Researcher: The target is an ArnR1-like winged helix-turn-helix domain-containing protein from a Nitrososphaerota archaeon: MKYRGRMEIIAMILQTAAEGTTKTRIMYAAYLSFQQVNDYLEFLQENDLLQYENETGFYRVTEKGYTFLRISNELNDLTSFKNSVFNDTFGI

The starting binder is a nanobody: QVQLVESGGGLVQPGGSLRLSCAASGFTSSTYVMGWFRQDPGKEREFVAALITFLGLTAYADSVKGRFTISRDNAKNTLYLQMNNPKPEDTAVYYCARLDVTLRSGRLVSDVYWGQGTQVTVSS

Predicted structure:
């Protein structure tokens, strides 16, 4: 129950940023440490799922980021074990 | 015309290995997920593994984690499922699936494509 898969965390970040948001808001909404939020924001920007908007200082979801959210929802609907896709832990 | 064709199914001994292939053709979207599902007669289709191709992220059902590995050969447009240490419980028809998400008329639309399936039988 405390473990969250990377897909679940990414989805939470993107949902939080749907209307534009700050790093601090993302950190609290997705229950991330400072190091974790920085790593995720770097990953999401490198993969064009999230963009930093200089004019507002906000992070905003890209078209590709919304595509990921749709994929995440559809995968949950397709599985007979709704948590199996999101139960993939990265704690090797 | 889009198509998913599975191959590599068959009979395997417990503790052996088998690799399933799914060749994809005719697809144009670059933002997609591919995965494997399996089904016993009279039961619902069960998730096995997925690869979110544009992020390189994988997910596995708990029942196969550590034994099965999903991968893709980009040059051949082929998805693989490497099945190590199969158990009799893994006996099923295995289906390749692809989920495309595209933007149409300002809305995200999803399309799901299924292969015809390949039988895997793990002898008891």
């Amino acid at each position: 129950m405390k473990y969250r898969g990377r897909m679940e965390i990414i989805a939470m970040i993107l949902q939080t940023a749907a209307e534009g948001t700050t790093k601090t808001r993302i950190m609290y909404a997705a229950y991330l440490s400072f190091q974790q939020v920085n790593d995720y924001l770097e990953f999401l920007q490198e993969n064009d799922l999230l963009q930093y908007e200089n004019e507002t200082g906000f992070y905003r979801v890209t078209e590709k980021g919304y595509t990921f959210l749709r994929i995440s929802n559809e995968l949950n609907d397709l599985t007979s074990f709704k948590n199996s896709v999101f139960n993939d832990t990265f704690g090797i | 015309q889009v198509q998913l064709v599975e191959s590599g199914g068959g009979l395997v001994q417990p503790g052996g290995s088998l690799r399933l292939s799914c060749a994809a053709s005719g697809f144009t979207s670059s933002t997609y997920v591919m995965g494997w599902f399996r089904q016993d007669p009279g039961k619902e289709r069960e998730f096995v593994a997925a690869l979110i191709t544009f992020l390189g992220l994988t997910a596995y059902a708990d029942s196969v984690k550590g034994r099965f590995t999903i991968s893709r050969d980009n040059a051949k447009n082929t998805l693989y499922l490497q099945m190590n240490n199969p158990k009799p419980e893994d006996t099923a028809v295995y289906y390749c699936a692809r989920l495309d998400v595209t933007l149409r008329s300002g809305r995200l639309v999803s399309d799901v494509y299924w292969g015809q399936g390949t039988q895997v039988t793990v002898s008891s």

Where does it sit?

Modeller: Mainly along the target helix carrying F68, I71, L75 and L78. Numbering each chain sequentially, binder V33 in CDR1 and I52, F54 and L55 in CDR2 gather around target F68 and I71. CDR3 covers the more polar flank at target R70 and E74, while framework F37 and F47 reach target T79. All structures and binding effects here are computed rather than measured, and may be mistaken.

Researcher: What is the net effect on binding of L55T+L103R?

Modeller: A predicted net gain, so this becomes the baseline. In CDR3, R103 forms a salt bridge with target E63, which leucine only grazed. The smaller T55 keeps target L49 and F68 but gives up F43 and N47. The charge pair may explain the gain, although both substitutions arrive together and the pose shifts.

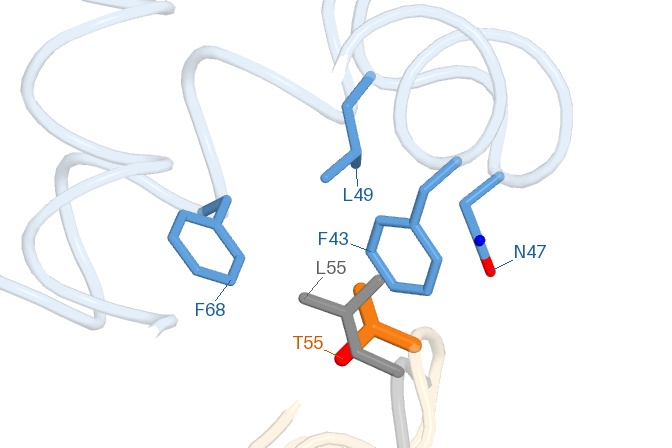
L55T beside target F43, N47, L49 and F68, with the old side chain gray, the new one orange and target residues blue. Here and below, any dashes link polar atoms that lie close in one sampled model; the text goes by what most predictions agree on, which may be fewer bonds.

Researcher: Does L57Y+S110N bind more tightly than the baseline?

Modeller: No; predicted binding is far weaker, with no reliable pose. In the baseline, CDR2's L57 nestles among target R6, I10, F43 and F68, and CDR3's S110 hydrogen-bonds to target R70 and E74. Either larger replacement might fail to fit.

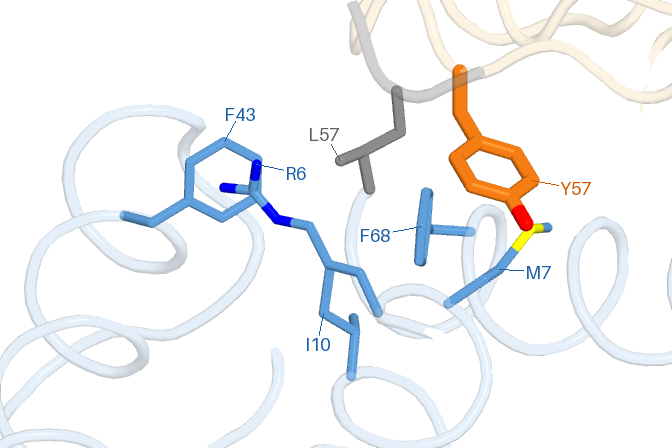
L57Y with target R6, M7, I10, F43 and F68.

Researcher: What's the binding outcome of V33I+R104S+L108R?

Modeller: A large predicted reduction, and the binder cannot be placed confidently. Beforehand, V33 touches target I71 and L75; in CDR3, L108 rests on target Y66 and R104 has no steady partner. An arginine at 108 might be repelled by target R70, but this step cannot separate the three substitutions.

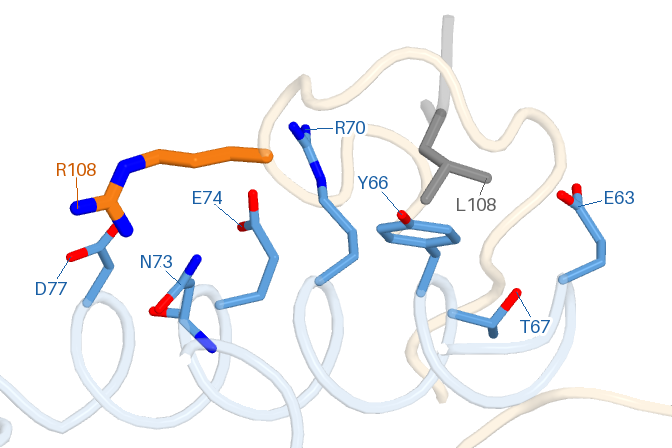
L108R overlaid on the baseline pose, near target Y66, T67 and R70.

Researcher: Is I52V+L108V harmful or helpful?

Modeller: Harmful, the prediction suggests. The shorter V52 keeps target M7 and F68 but no longer reaches I71, and V108 trades target Y66 for R70. Binder S110 also loses its hydrogen bond to that arginine. Trimming these side chains may loosen the fit.

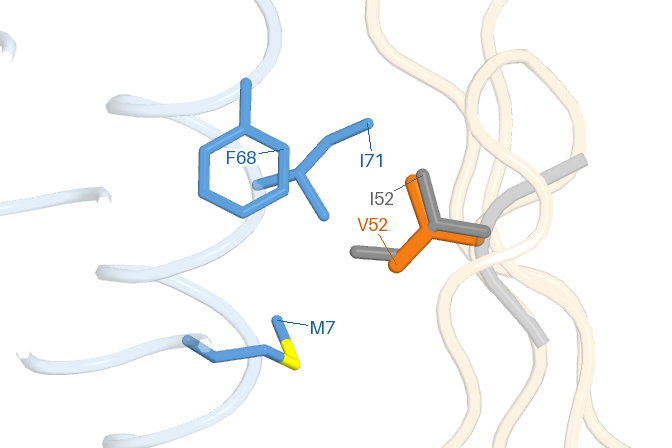
I52V with target M7, F68 and I71.

Researcher: Consider F54Y+T55I. Does it raise, lower or preserve binding?

Modeller: It is predicted to roughly preserve it, so the baseline stays. Y54 hydrogen-bonds to the backbone of target F68 but gives up packing against that residue and L49, while I55 adds target N47. Other contacts come and go, and the changes plausibly cancel.

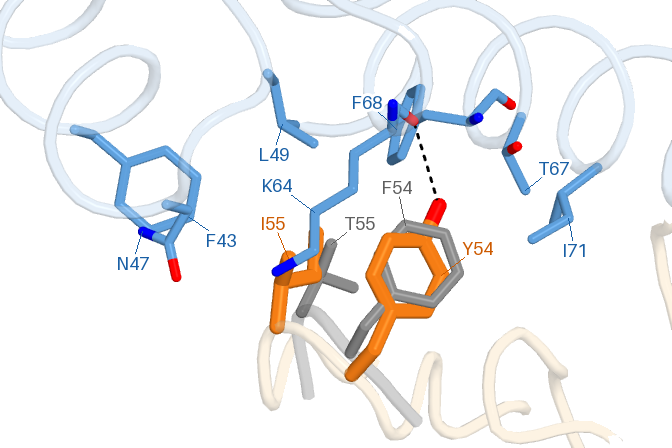
F54Y+T55I with target N47, L49, K64, F68 and I71.

Researcher: Would F54A+L108M outcompete the baseline for the target?

Modeller: No, it is expected to lose badly, and no trustworthy pose emerges. Alanine removes the ring that spans target L49, K64, F68 and I71, probably leaving a gap. Methionine replaces the leucine on target Y66 and could also contribute.

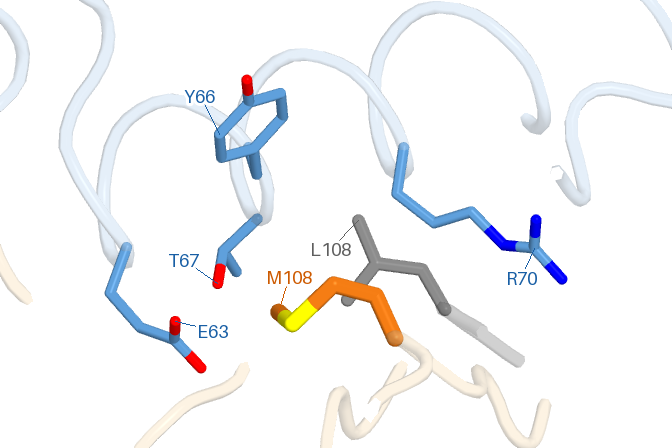
L108M with target E63, Y66, T67 and R70.

Researcher: What is the net effect of I52A alone?

Modeller: A net loss in predicted binding. Isoleucine touches target M7, F68 and I71, whereas alanine only brushes M7, and binder A50 loses target L75 too. With these neighbours, shrinking position 52 seems to leave hydrophobic surface uncovered.

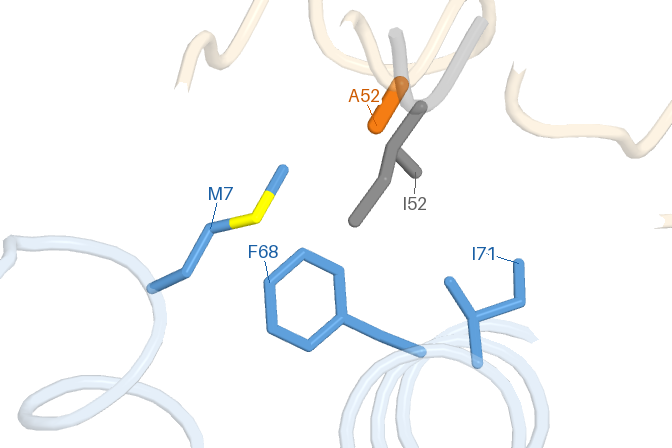
I52A with target M7, F68 and I71.

Researcher: Does R103N+L108F bind more tightly than the baseline?

Modeller: No; modelled binding is weaker. The salt bridge to target E63 becomes a hydrogen bond from neutral N103. F108 spreads from target Y66 onto T67 and R70, but binder F37 and A50 lose target L78 and L75. Extra packing at the edge apparently fails to offset the losses.

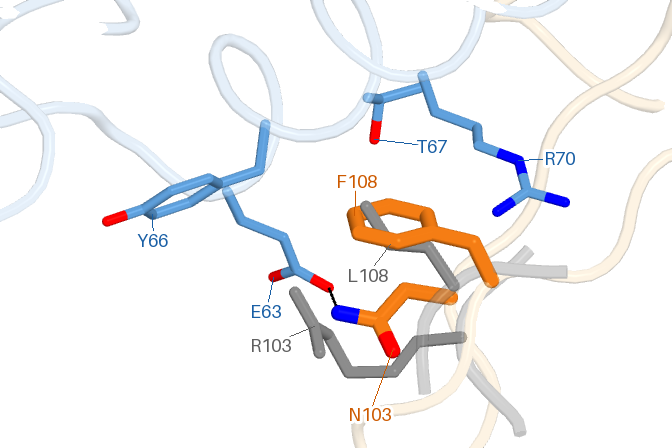
R103N+L108F with target E63, Y66, T67 and R70.

Researcher: What's the outcome of L57V+L99S+V101L?

Modeller: A steep reduction in computed binding, with no dependable pose. In the baseline's CDR3, L99 lies on target I71 and E74, and V101 on target T67, R70 and I71. Serine removes hydrophobic bulk, L101 may crowd the helix, and V57 may fall short of target I10 and F43. Any could be responsible.

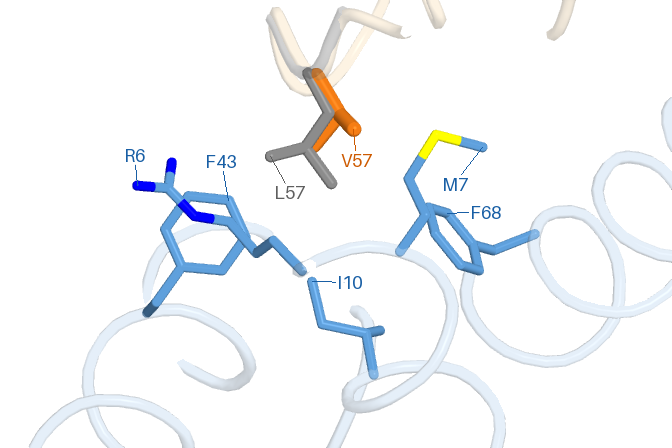
L57V overlaid on the baseline pose, near target R6, I10, F43 and F68.

Researcher: Is T31F harmful or helpful?

Modeller: Apparently harmful, as modelled. In CDR1, T31 scarcely reaches target T67, while phenylalanine packs against both K64 and T67. However, binder F54 loses target L49, and binder R103 stops packing against target E63. The ring may gain its contacts by disturbing others.

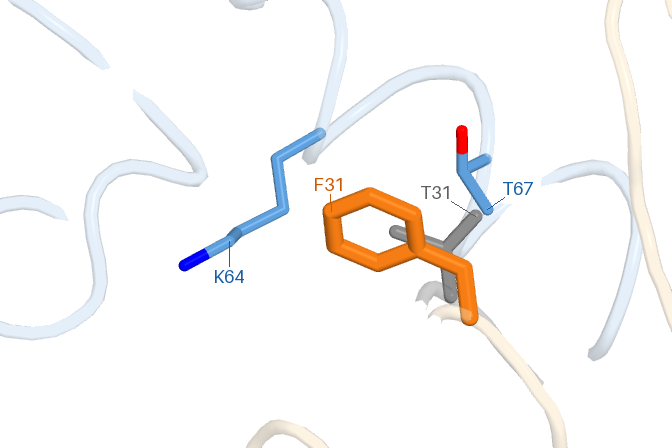
T31F with target K64 and T67.

Researcher: Consider V101M. Does it raise, lower or preserve binding?

Modeller: It sharply lowers predicted binding and leaves the pose uncertain. Valine fits against target T67, R70 and I71. Methionine is also hydrophobic but longer, which suggests this spot has room only for a compact side chain.

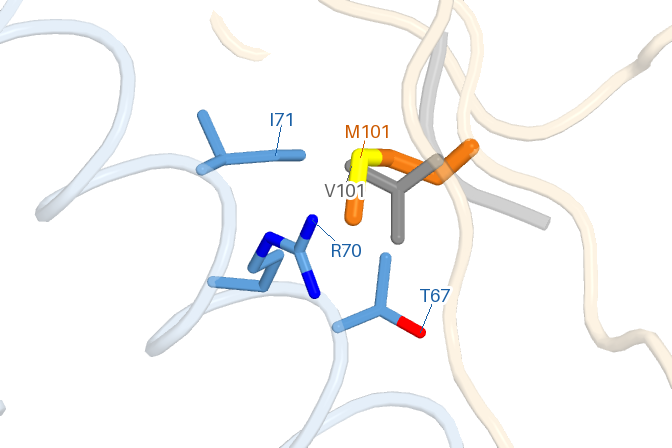
V101M with target T67, R70 and I71.

Researcher: Would V33I+I52A+D111V outcompete the baseline?

Modeller: Yes, plausibly, and by a wide predicted margin, so all three carry forward. I33 keeps target I71 and trades L75 for F68, while A52 touches only F68. Binder T55 moves onto target F43 and N47, and binder F47 gains target L75. Since I52A alone was unfavorable, its companions matter: perhaps the larger I33 uses space that alanine frees. Position 111 in CDR3 has no steady target contact either way, so contacts cannot explain any part it plays.

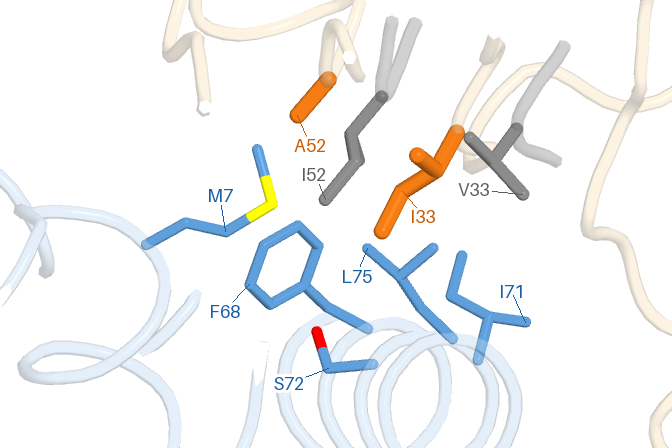
V33I+I52A with target M7, F68, I71 and L75.

Researcher: What is the net effect of L99D on this new baseline?

Modeller: A large net loss in predicted binding, with no convincing pose. L99 now lies against target E74, L75 and L78. Aspartate would put a negative charge beside a glutamate and two leucines, probably adding repulsion while sacrificing hydrophobic packing.

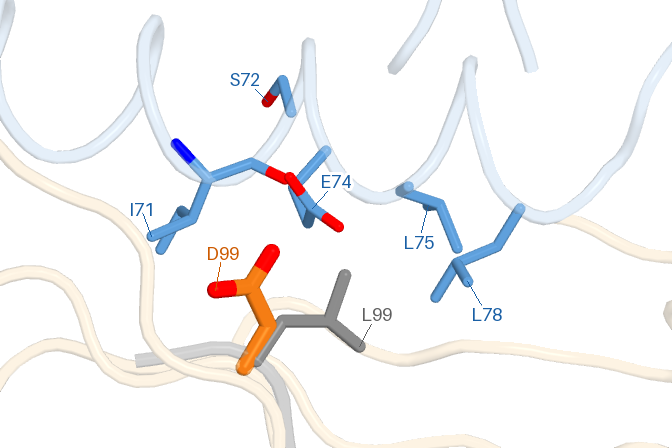
L99D overlaid on the baseline pose, near target E74, L75 and L78.

Researcher: Does Y32L+F54Y bind more tightly?

Modeller: No; binding is predicted to be much weaker, and the placement is unreliable. Y32 in CDR1 only skims target I71, while F54 packs against target L49, K64 and F68. The added hydroxyl might fit poorly, or losing the ring at 32 might unsettle the loop.

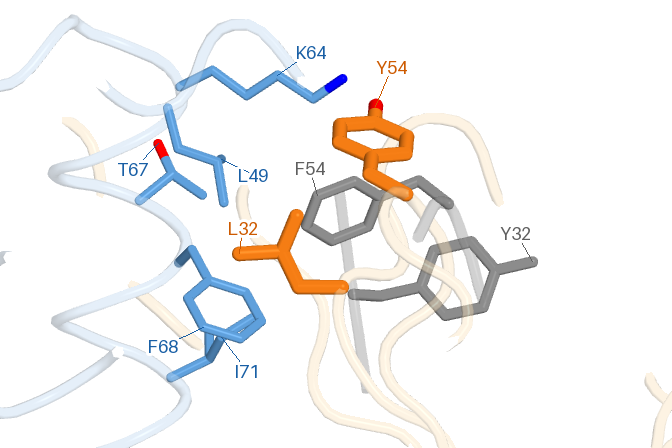
Y32L+F54Y overlaid on the baseline pose, near target L49, K64, F68 and I71.

Researcher: What's the outcome of Y32L by itself?

Modeller: A large predicted reduction, again without a settled pose, so Y32L suffices for a loss like that of the previous step. The tyrosine's faint contact with target I71 does not explain this. It may instead support the shape of the binding loops.

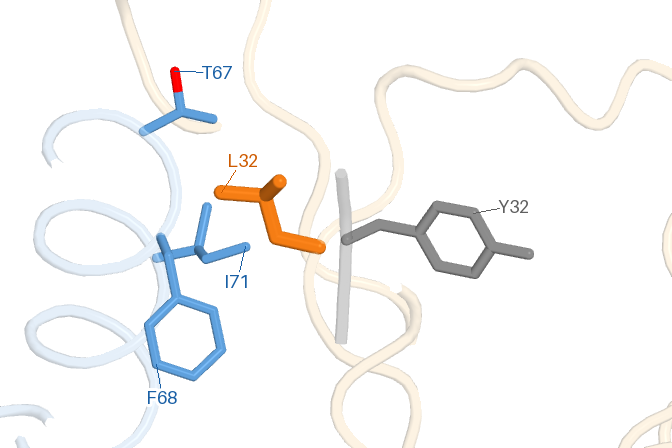
Y32L overlaid on the baseline pose, near target T67, F68 and I71.

Researcher: Is I33Y+A52Y harmful or helpful?

Modeller: Very harmful, according to the prediction, which offers no credible pose. I33 and A52 both meet target F68, and I33 also touches target I71. Two tyrosines probably overfill that shared space.

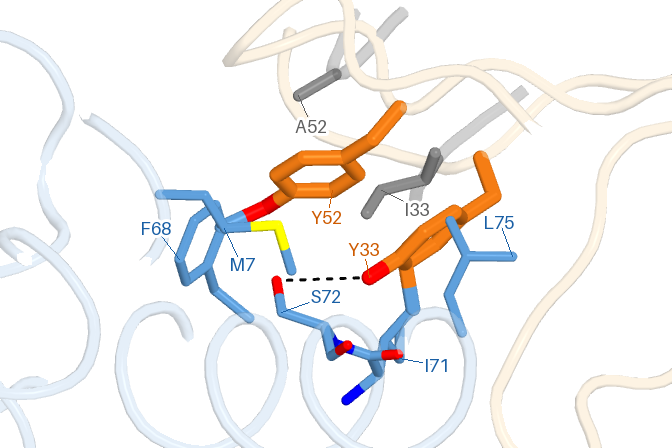
I33Y+A52Y with target M7, F68, I71 and L75.

Researcher: Consider I33A. Does it raise, lower or preserve binding?

Modeller: It greatly lowers modelled binding, and the pose becomes doubtful. Alanine lacks the reach that brings isoleucine against target F68 and I71. With alanine already at binder position 52, this likely leaves a hollow at the centre of the interface.

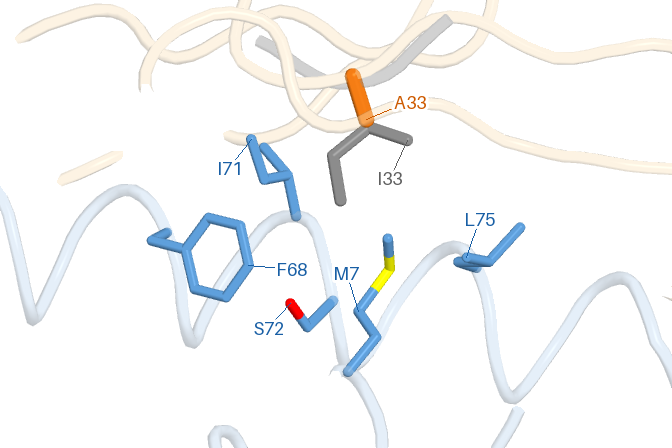
I33A overlaid on the baseline pose, near target F68, I71 and L75.

Researcher: Would T55L outcompete the baseline?

Modeller: Yes, it is expected to, and it becomes the baseline. The restored leucine keeps threonine's contacts with target F43 and N47 and adds L49 and F68. Neighbouring binder residues shed some packing, but leucine seems better suited to this largely hydrophobic patch. That hints that L103R drove the first step's gain, though the surroundings have since changed.

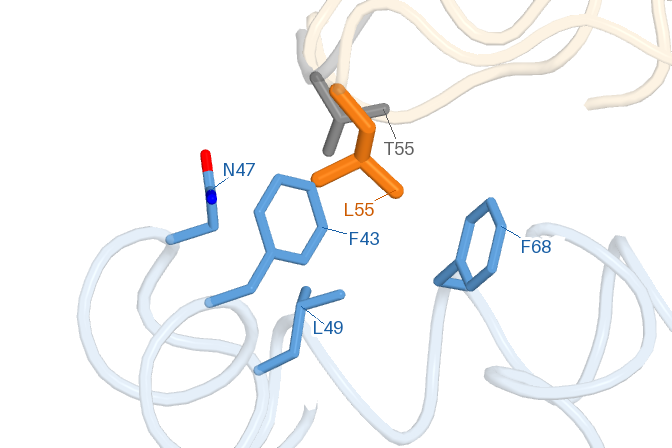
T55L with target F43, N47, L49 and F68.

Researcher: What is the net effect of A50L?

Modeller: A large net loss in predicted binding. In CDR2, A50 lightly touches target M7 and L75. Leucine packs against target L75, but binder F47 loses that same partner, and binder T31 loses target F68. The extra bulk may wedge the surfaces apart.

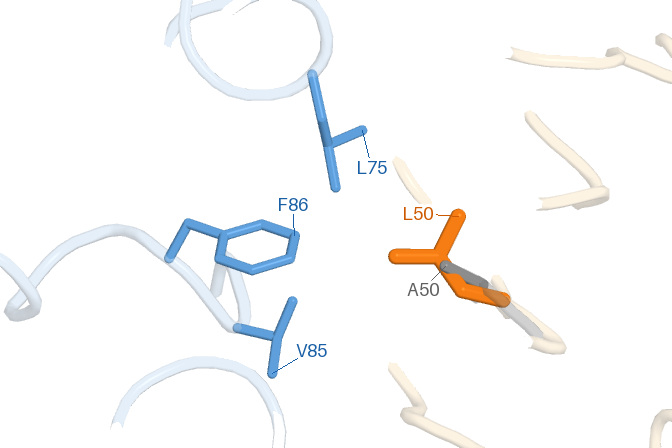
A50L with target L75, V85 and F86.

Researcher: Which design is best overall?

Modeller: The one carrying V33I+I52A+L103R+D111V, with position 55 back to leucine. It has a confidently modelled interface and is predicted to bind far better than the start: QVQLVESGGGLVQPGGSLRLSCAASGFTSSTYIMGWFRQDPGKEREFVAALATFLGLTAYADSVKGRFTISRDNAKNTLYLQMNNPKPEDTAVYYCARLDVTRRSGRLVSVVYWGQGTQVTVSS

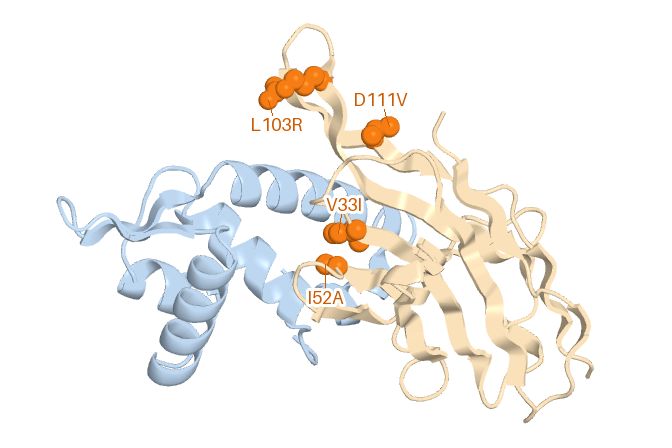
The whole final complex, with the target pale blue, the binder pale orange and side chains that differ from the start as orange spheres.

Researcher: So what does this target want from a binder?

Modeller: The predictions favor closely fitted hydrophobic cover over target F68, I71, L75 and L78. On the binder, that means a medium-sized, branched I33 paired with a small A52, an aromatic F54, and leucines at 55 and 57 reaching toward target F43. Binder L99 and a compact V101 follow the helix, while F37, F47, V112 and W114 cover the stretch around target L78.

Polar groups are favored along the flank, where binder S110 hydrogen-bonds to target E74. Arginine at binder position 103 may help near target E63, although that salt bridge is not among the final design's main contacts.

The predictions disfavor added bulk at binder positions 31, 50 and 101, a negative charge at 99, alanine at 33, paired tyrosines at 33 and 52, and swapping Y32 for leucine despite its minimal contact. They also favor choosing neighbouring side chains together, since a substitution that loses alone can belong to a much better combination.